Side-chain swaps in a nanobody against RNA 2',3'-cyclic phosphodiesterase

The target was RNA 2',3'-cyclic phosphodiesterase from Shewanella.

Target sequence: MKKRLFLGFSPDTEQIQSLLRLQSALPGPCNPVPPTNLHMTLAFLGPLSQAQQQQLIQSLNQMDKPSFSVTLDKLCLWQKPRILCLTGAPSDAALKQMAIQTQLMAAHLGLHQSEYDYQPHITLCRKAYILPQHIKVPALTLKPTQLHLYHSHNPGDGVRYRILKSWPLDKA

Starting nanobody, numbered sequentially along its chain: QVQLQESGGGLVQAGGSLRLSCAASGNTFSIKVMGWYRQAPGKEREFVAGIGRSDTAYADSVKGRFTISRDNAKNTVYLQMNSLKPEDTAVYYCAAVLRYRNRLYWGQGTQVTVSS

In silico complex, binder last:
Amino acid sequence: MKKRLFLGFSPDTEQIQSLLRLQSALPGPCNPVPPTNLHMTLAFLGPLSQAQQQQLIQSLNQMDKPSFSVTLDKLCLWQKPRILCLTGAPSDAALKQMAIQTQLMAAHLGLHQSEYDYQPHITLCRKAYILPQHIKVPALTLKPTQLHLYHSHNPGDGVRYRILKSWPLDKA
Amino acid sequence: QVQLQESGGGLVQAGGSLRLSCAASGNTFSIKVMGWYRQAPGKEREFVAGIGRSDTAYADSVKGRFTISRDNAKNTVYLQMNSLKPEDTAVYYCAAVLRYRNRLYWGQGTQVTVSS
Repeated sequence: MKKRLFLGFSPDTEQIQSLLRLQSALPGPCNPVPPTNLHMTLAFLGPLSQAQQQQLIQSLNQMDKPSFSVTLDKLCLWQKPRILCLTGAPSDAALKQMAIQTQLMAAHLGLHQSEYDYQPHITLCRKAYILPQHIKVPALTLKPTQLHLYHSHNPGDGVRYRILKSWPLDKA
Repeated sequence: QVQLQESGGGLVQAGGSLRLSCAASGNTFSIKVMGWYRQAPGKEREFVAGIGRSDTAYADSVKGRFTISRDNAKNTVYLQMNSLKPEDTAVYYCAAVLRYRNRLYWGQGTQVTVSS
């Protein structure tokens, strides 16, 4: 059976609280992402067979994983997926390196490719149609310590993300 | 669909330099990321360098010695290889990721041989 997987990073507990406060201040109707699902995406991979999952993990084991810092300080509405995100410019070369390598890796395995260039982001709400104005947007600086492979599944009461495997990032 | 053609390989002494080129043709406006991989005999193909719209990535083994760059007018990506070592001996392959396509497009490869 194929599993829907993505790569990403987890905010810390304090950052989760900041994101929840931001979600509460949003004016329009949309479906807020629950706190257990909040994450910063590196690569959305789509459905993977068991063989593709094994090949991906082998490639990720060999990939360099330098540490990075990124600041997310801008709201952005991505119209095609209808999501409202907290976004930012890429921080340093390490995050860009991982984004480029994972795009190449995913393509090599025949996996999903985004239409868009990589931009670090945390999805705040789904089914969003209007970019809010006049909202104070916090500056959230992420310094994750691990890369996570997430499994996206729906046990019947909504989408849930489970970490399947983690790799530490190299110390700076 | 895109076609990739590498050039610039050859024989060079350790400490020397080479510049590889990868010319892209066909649906080049859809190219999202380009990269270089290499494969030494008896080894797996490994990542060397990649370039997106404005950003680059390098394998640790080549940082500071290799530079990837792009000439958008010529639809060509370059790999400048300096301070070459015998360990850099390999077939070098250009690769591309296209928007809306779930596959990696490869060139045919160009041989680089570094003698000591």

Structures and outcomes here are computational: a prediction, not an assay, decided each one.

The first mutant combined Lys32→Gly in CDR1 with Ala57→Val in CDR2. Lys32 had hydrogen-bonded to the target's Gln103 and Ser114 backbone, and Ala57 had rested against target Gln97 and Ile100. Set against the starting design, the mutant was predicted to bind far more weakly. It could not be placed reliably on the target, so lost hydrogen bonds could not be told apart from any effect of valine.

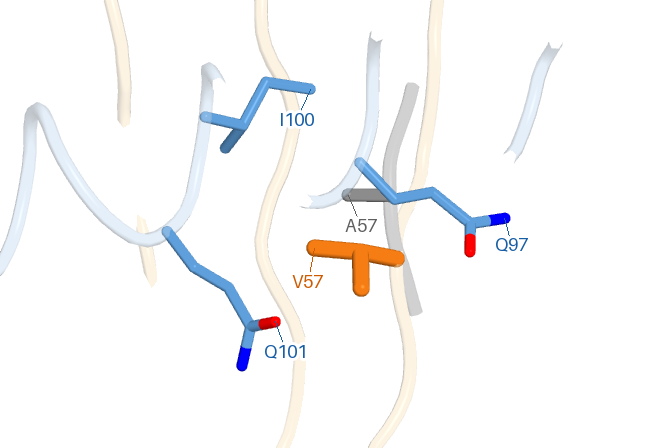
Ala57→Val, with the old side chain in gray, the new one in orange, and target Gln97, Ile100 and Gln101 in blue. Here and below, any dashes link polar atoms that lie close in one sampled model; the text counts only contacts that most of the models share.

Next came Tyr100→Gly and Arg101→Glu in CDR3. The tyrosine had leaned on target Glu115, while the arginine only grazed target Gln113. With these swaps, predicted binding came out stronger, and the mutant became the running best. Gly100 made no steady contact, and Glu101 still only grazed Gln113. The contacts did not explain the gain, though glycine may have let the loop settle more comfortably.

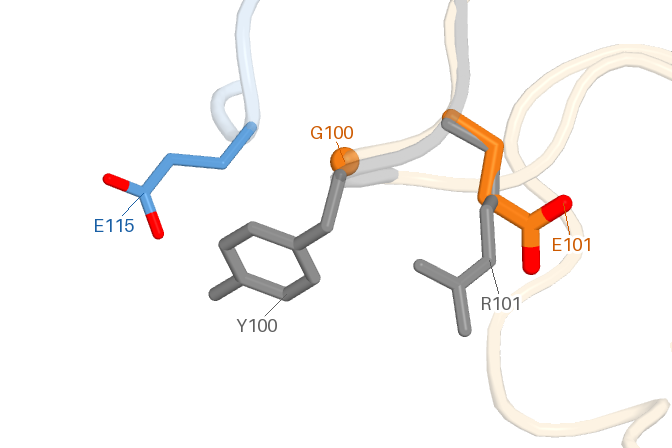
Tyr100→Gly and Arg101→Glu beside target Glu115.

Ser30→Arg in CDR1 was paired with Arg53→Gly in CDR2. Ser30 had no steady partner, and Arg53 had formed a salt bridge with target Asp117. The computed verdict was favorable, and both swaps were carried forward. Arg30 formed a salt bridge with target Glu115, Gly53 made no steady contact, and the binder's Asp60 lost its backbone hydrogen bond and packing with target Asp64. A positive charge may have been more useful at position 30, since the binder's Arg99 already paired with Asp117, but neither swap was tested alone.

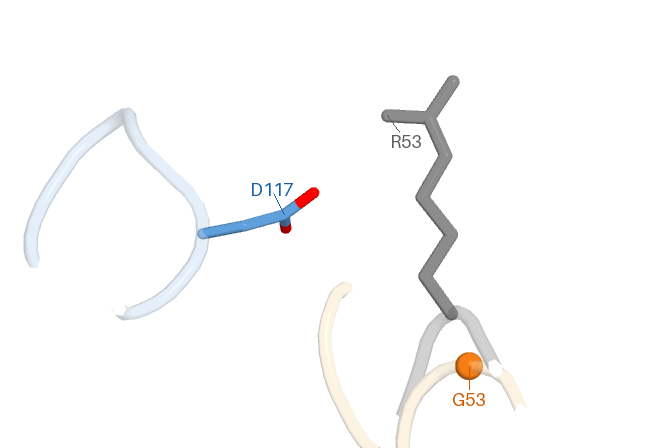
Arg53→Gly beside target Asp117.

Another mutant joined Gly50→His in CDR2 to Leu104→Met in CDR3. Gly50 had lain just within reach of target Ile100 and Leu104. The binder's own Leu104 had nestled against target Ala107 and His108, sharing a backbone hydrogen bond with Ala107. If these swaps were made, binding would be expected to suffer badly. No dependable bound arrangement emerged. Histidine may have been too large to fit against the target helix, though methionine could also have contributed.

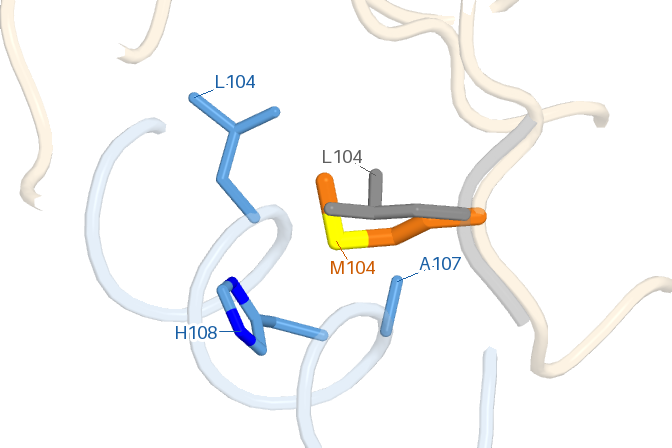
Binder Leu104→Met, overlaid on the earlier design's pose, with target Leu104, Ala107 and His108.

Glu101→Leu changed a CDR3 residue that only brushed target Gln113. Compared with the running best, its modelled binding was inferior. Leucine found no steady partner. The binder's Asn102 gained packing against Gln113, but its Lys32 and Val33 let go of target Gln103, and its Ala57 lost touch with target Gln101. A hydrophobic side chain with nowhere to bury itself may have unsettled the loop.

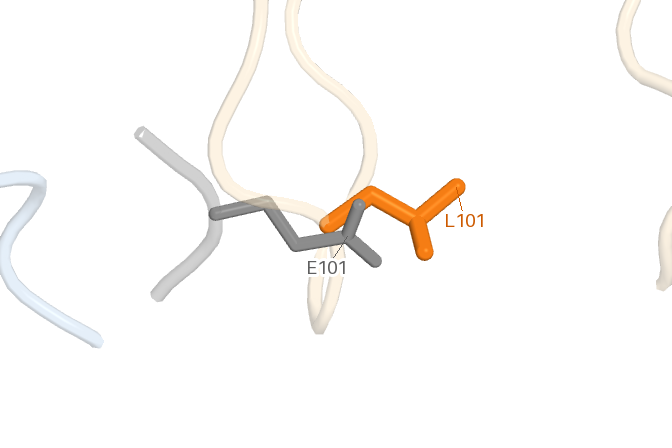
Glu101→Leu, with no target residue near enough to be drawn.

Arg103→Tyr altered another CDR3 residue, one that skimmed target Ala107. With tyrosine there, predicted binding came out weaker than for the running best. The ring made the same faint contact, while the binder's Lys32 gained a hydrogen bond to the target's Tyr116 backbone and its Ala57 lost contact with target Gln101. These small shifts gave no clear explanation.

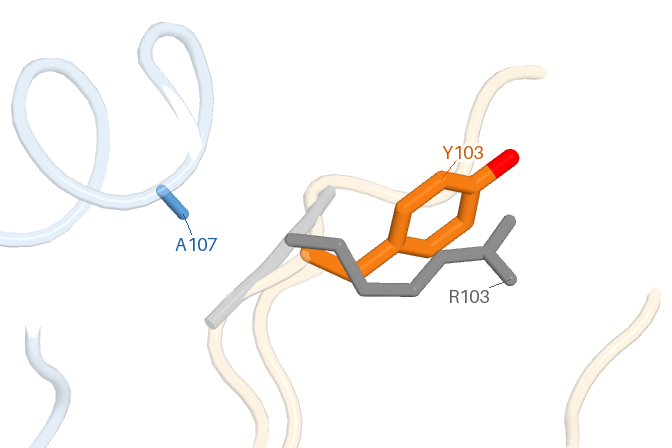
Arg103→Tyr beside target Ala107.

Gly35→Leu added a side chain at a CDR1 position that lightly touched target Leu104. The computed verdict was strongly unfavorable. The binder had no reliable placement, which suggested that there was too little room for leucine, either against the helix or within the nanobody itself.

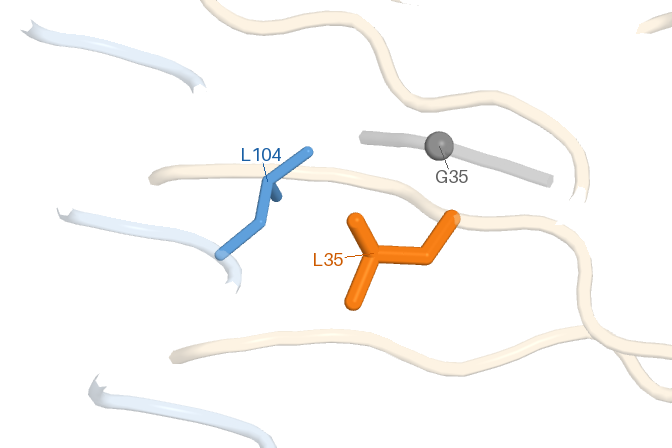
Gly35→Leu beside target Leu104.

Lys32→Ala was tried with binder Leu104→Ile. The lysine had hydrogen-bonded to target Gln103 and Ser114, and the leucine had lain against target Ala107 and His108. Making both swaps would, by prediction, severely compromise binding. Ala32 had no steady contact, and Ile104 kept the packing but lost the backbone hydrogen bond to Ala107. The binder's Arg99 also lost its bond to the target's Glu115 backbone, although framework Tyr37 reached target Leu104. The missing hydrogen bonds were a plausible cause, but the blame could not be divided between the swaps.

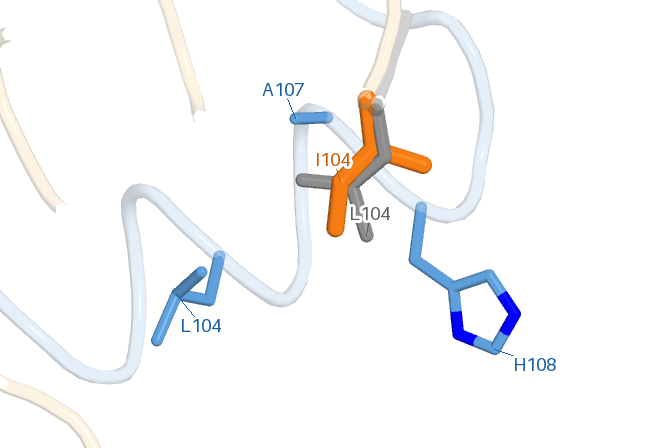
Binder Leu104→Ile with target Leu104, Ala107 and His108.

Gly100→Asn replaced a CDR3 glycine that, in the running best, shared a backbone hydrogen bond with target Ser114. Set against that design, the mutant was predicted to bind less well. Asn100 leaned on target Glu115 and gave up the bond. Among other gains and losses, the binder's Asn102 lost its hydrogen bond to the target's Gln113 backbone, and framework Lys63 lost a salt bridge with target Asp64. A side chain here probably kept the two loops from lying close together.

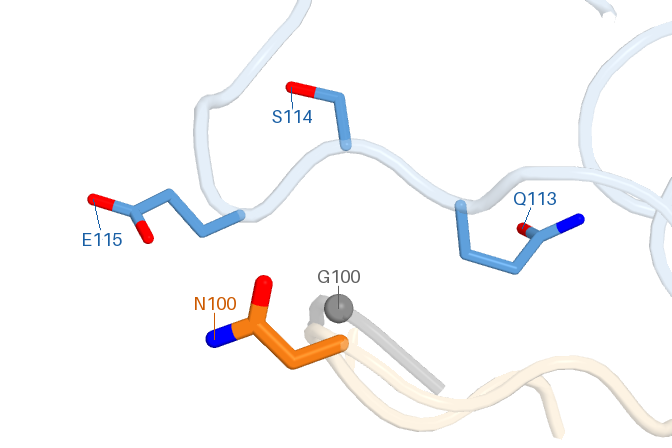
Gly100→Asn with target Gln113, Ser114 and Glu115.

Lys32→Arg came with Asp55→Asn in CDR2. Lys32 had bonded to target Gln103 and Ser114, and Asp55 had formed a salt bridge with target Lys96. With this pair, modelled binding came out far weaker. Arg32 kept the Ser114 bond but merely rested against Gln103, Asn55 touched Lys96 without pairing charges, and the binder's Gly100 lost its bond to Ser114. Neutralizing the aspartate, enlarging the lysine, or both could have been responsible: similar residues need not make the same bonds.

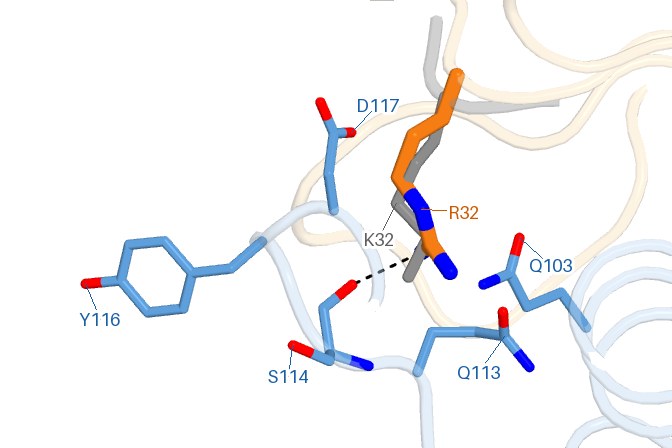
Lys32→Arg with target Gln103, Gln113, Ser114, Tyr116 and Asp117.

Gly50→Gln was combined with binder Leu104→Ile. The glycine had grazed target Ile100 and Leu104, while the binder's leucine had contacted target Ala107 and His108. For this pair, the predicted verdict was heavily unfavorable, and no trustworthy complex emerged. As with histidine, crowding at position 50 was plausible, but Ile104 had also appeared in an earlier, much poorer mutant.

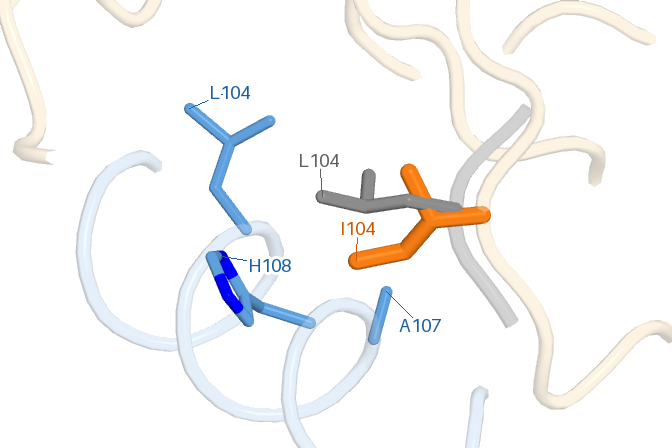
Binder Leu104→Ile, overlaid on the earlier design's pose, with target Leu104, Ala107 and His108.

Val97→Tyr changed a CDR3 residue tucked among target Leu104, Ala107 and Gln113. If this swap were made, binding would be expected to fall sharply. Tyrosine added a hydrogen bond to the target's Ser114 backbone but lost contact with target Leu104. The binder's Lys32 and Val33 both lost target Gln103, and its Arg99 stopped resting against target Glu115. The ring seemed too large for the space, gaining its bond at the expense of its neighbors.

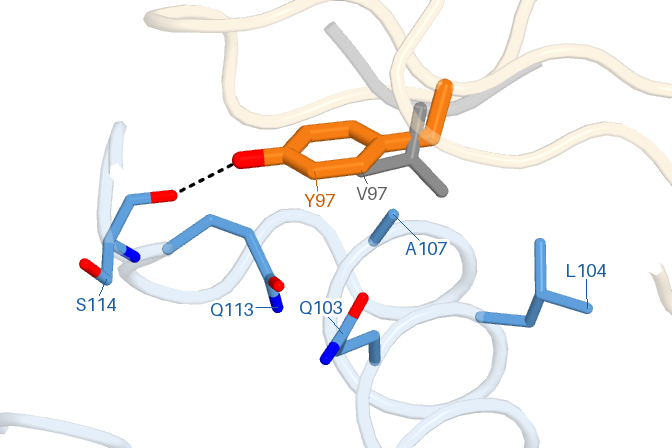
Val97→Tyr with target Gln103, Leu104, Ala107, Gln113 and Ser114.

Ala57→Ile enlarged the CDR2 residue lying against target Gln97, Ile100 and Gln101. Compared with the running best, its predicted binding was superior, and the swap was kept. Isoleucine touched the same residues, probably covering the helix more fully. Elsewhere in the binder, Val33 reached target Ile100, Gly100 gained a backbone hydrogen bond with target Gln113, and Lys32 traded target Gln103 for the Tyr116 backbone, while Phe47 lost target Gln101. This hinted that the first mutant had suffered more from Gly32 than from Val57.

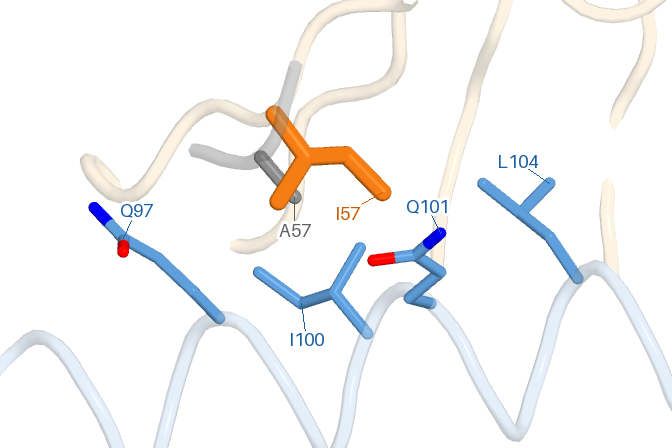
Ala57→Ile with target Gln97, Ile100, Gln101 and Leu104.

Lys32→Ser was then paired with Ile57→Tyr. Lys32 had bonded to the target backbone at Ser114 and Tyr116, and Ile57 had covered target Gln97, Ile100 and Gln101. With these swaps, computed binding came out much weaker. Ser32 only brushed target Gln103 and Asp117. Tyr57 hydrogen-bonded to Gln101 and reached target Asp64, but left Gln97 and Ile100. Serine was probably too short and tyrosine poorly shaped for the helix, though their effects were not separated.

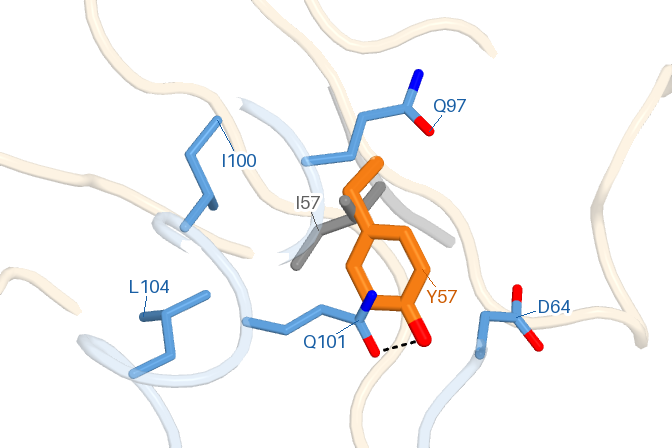
Ile57→Tyr with target Asp64, Gln97, Ile100, Gln101 and Leu104.

Gly52→His in CDR2 accompanied binder Leu104→Ser. Gly52 had skimmed target Ile100, and the leucine had sat against target Ala107 and His108. The modelled verdict was strongly unfavorable, and the binder's position on the target was uncertain. Histidine may have crowded the helix, or serine may have offered too little nonpolar surface.

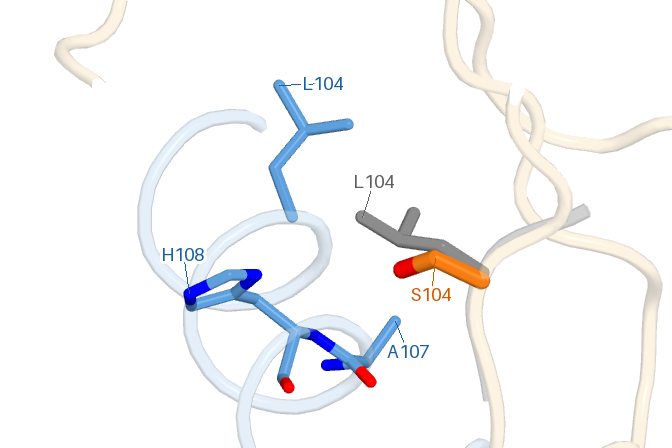
Binder Leu104→Ser with target Leu104, Ala107 and His108.

Val97→Tyr returned alongside binder Leu104→Phe. Both original residues had touched target Ala107, with the valine also meeting target Leu104 and Gln113 and the leucine meeting target His108. Were both swaps made, binding would be expected to weaken greatly. No convincing complex emerged. Tyr97 alone had already been very costly, so phenylalanine's own effect remained unknown.

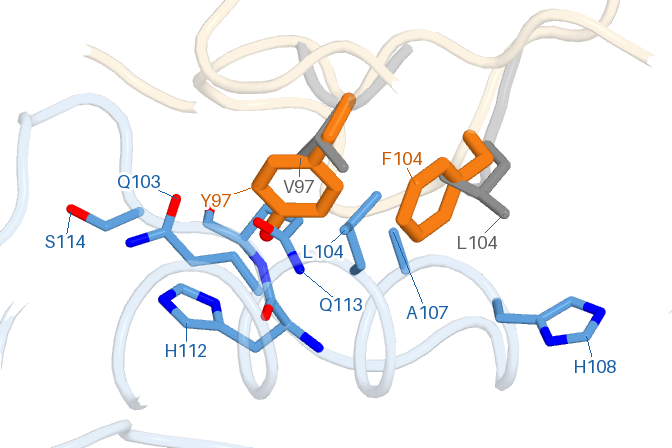
Val97→Tyr and binder Leu104→Phe, overlaid on the earlier design's pose, with target residues including Leu104, Ala107, His108 and Gln113.

Lys32→Leu was combined with Val97→Ala. The lysine had bonded to the target's Ser114 and Tyr116 backbone, and the valine had sat among target Leu104, Ala107 and Gln113. Set against the running best, the mutant was about equal in predicted binding, and it was not adopted. Leu32 settled against target Gln103 and Gln113, Ala97 made only faint contacts, and the binder's Arg99 lost its bond to the target's Glu115 backbone. Leucine's packing may have offset these losses, so a charge at position 32 did not appear essential.

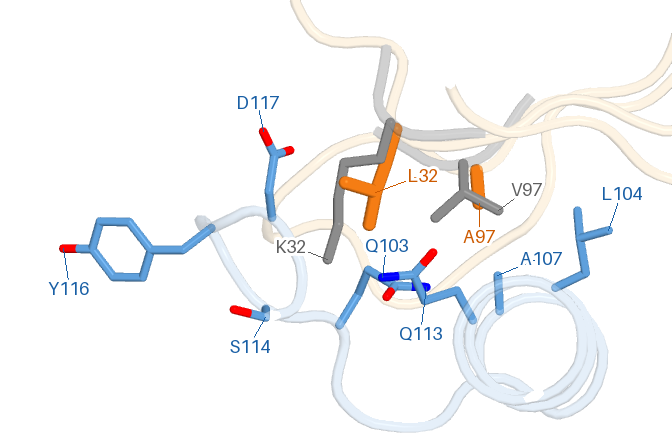
Lys32→Leu and Val97→Ala with target residues including Gln103, Leu104, Ala107 and Gln113.

Gly100→Tyr restored the starting residue where glycine had shared backbone hydrogen bonds with target Gln113 and Ser114. With this swap, predicted binding came out far weaker. Tyrosine rested against target Glu115 and hydrogen-bonded to it, but the backbone bonds disappeared, as did the bond from the binder's Lys32 to target Tyr116. Together with the asparagine result, this suggested that close backbone pairing mattered more here than a side-chain contact.

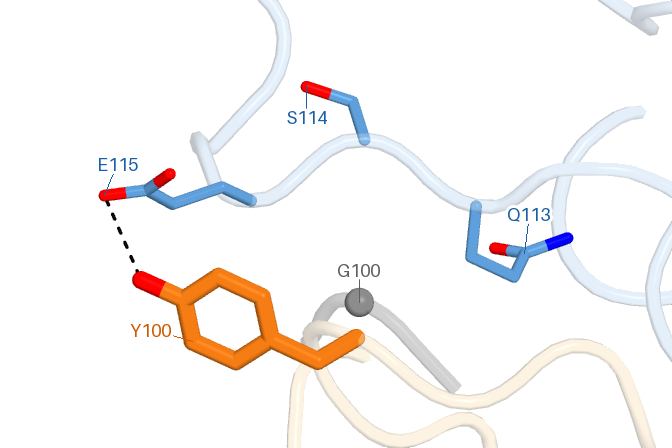
Gly100→Tyr with target Gln113, Ser114 and Glu115.

The best design overall carried Ser30→Arg, Arg53→Gly, Ala57→Ile, Tyr100→Gly and Arg101→Glu. It was predicted to bind far better than the starting nanobody, with a confidently modelled interface.

Final sequence: QVQLQESGGGLVQAGGSLRLSCAASGNTFRIKVMGWYRQAPGKEREFVAGIGGSDTIYADSVKGRFTISRDNAKNTVYLQMNSLKPEDTAVYYCAAVLRGENRLYWGQGTQVTVSS

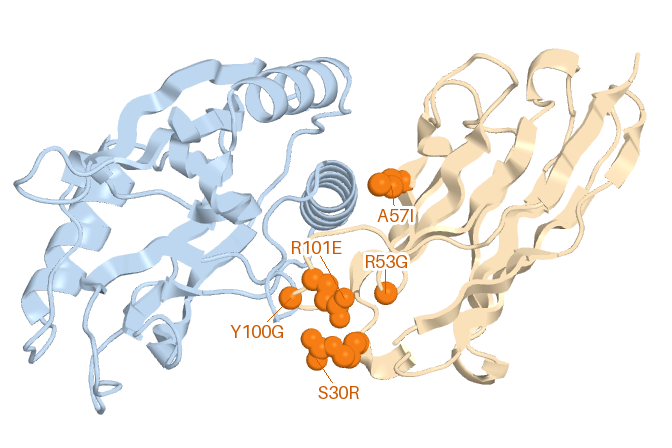
The whole final complex, with the target in pale blue, the binder in pale orange and the side chains that differ from the start as orange spheres.

Against the target helix from Lys96 to His108, the predictions favored nonpolar side chains, mostly of moderate size. The binder's Val33, Phe47, Ile57, Val97 and Leu104 carried this surface. Isoleucine outdid alanine at 57, whereas tyrosine fared far worse than valine at 97. Every mutant that replaced binder Leu104 did badly, though always alongside another swap.

Along the target loop from Gln113 to Asp117, the predictions favored hydrogen bonds to the backbone, supplied by the binder's Lys32, Arg99, Gly100 and Asn102. Glycine was the best residue tried at 100. At 32, only the mutant carrying leucine, together with Ala97, matched lysine. The favored design also paired opposite charges: binder Arg30 with target Glu115, Arg99 with target Asp117, Asp55 with target Lys96, and Lys63 with target Asp64.

The predictions argued against bulk at binder Gly35 and, less certainly, at Gly50 and Gly52. They also disfavored leucine at 101 and tyrosine at 103, where charged residues did better despite making little contact, and they gave no reward to new side-chain contacts that came at the cost of backbone pairing between CDR3 and the target loop.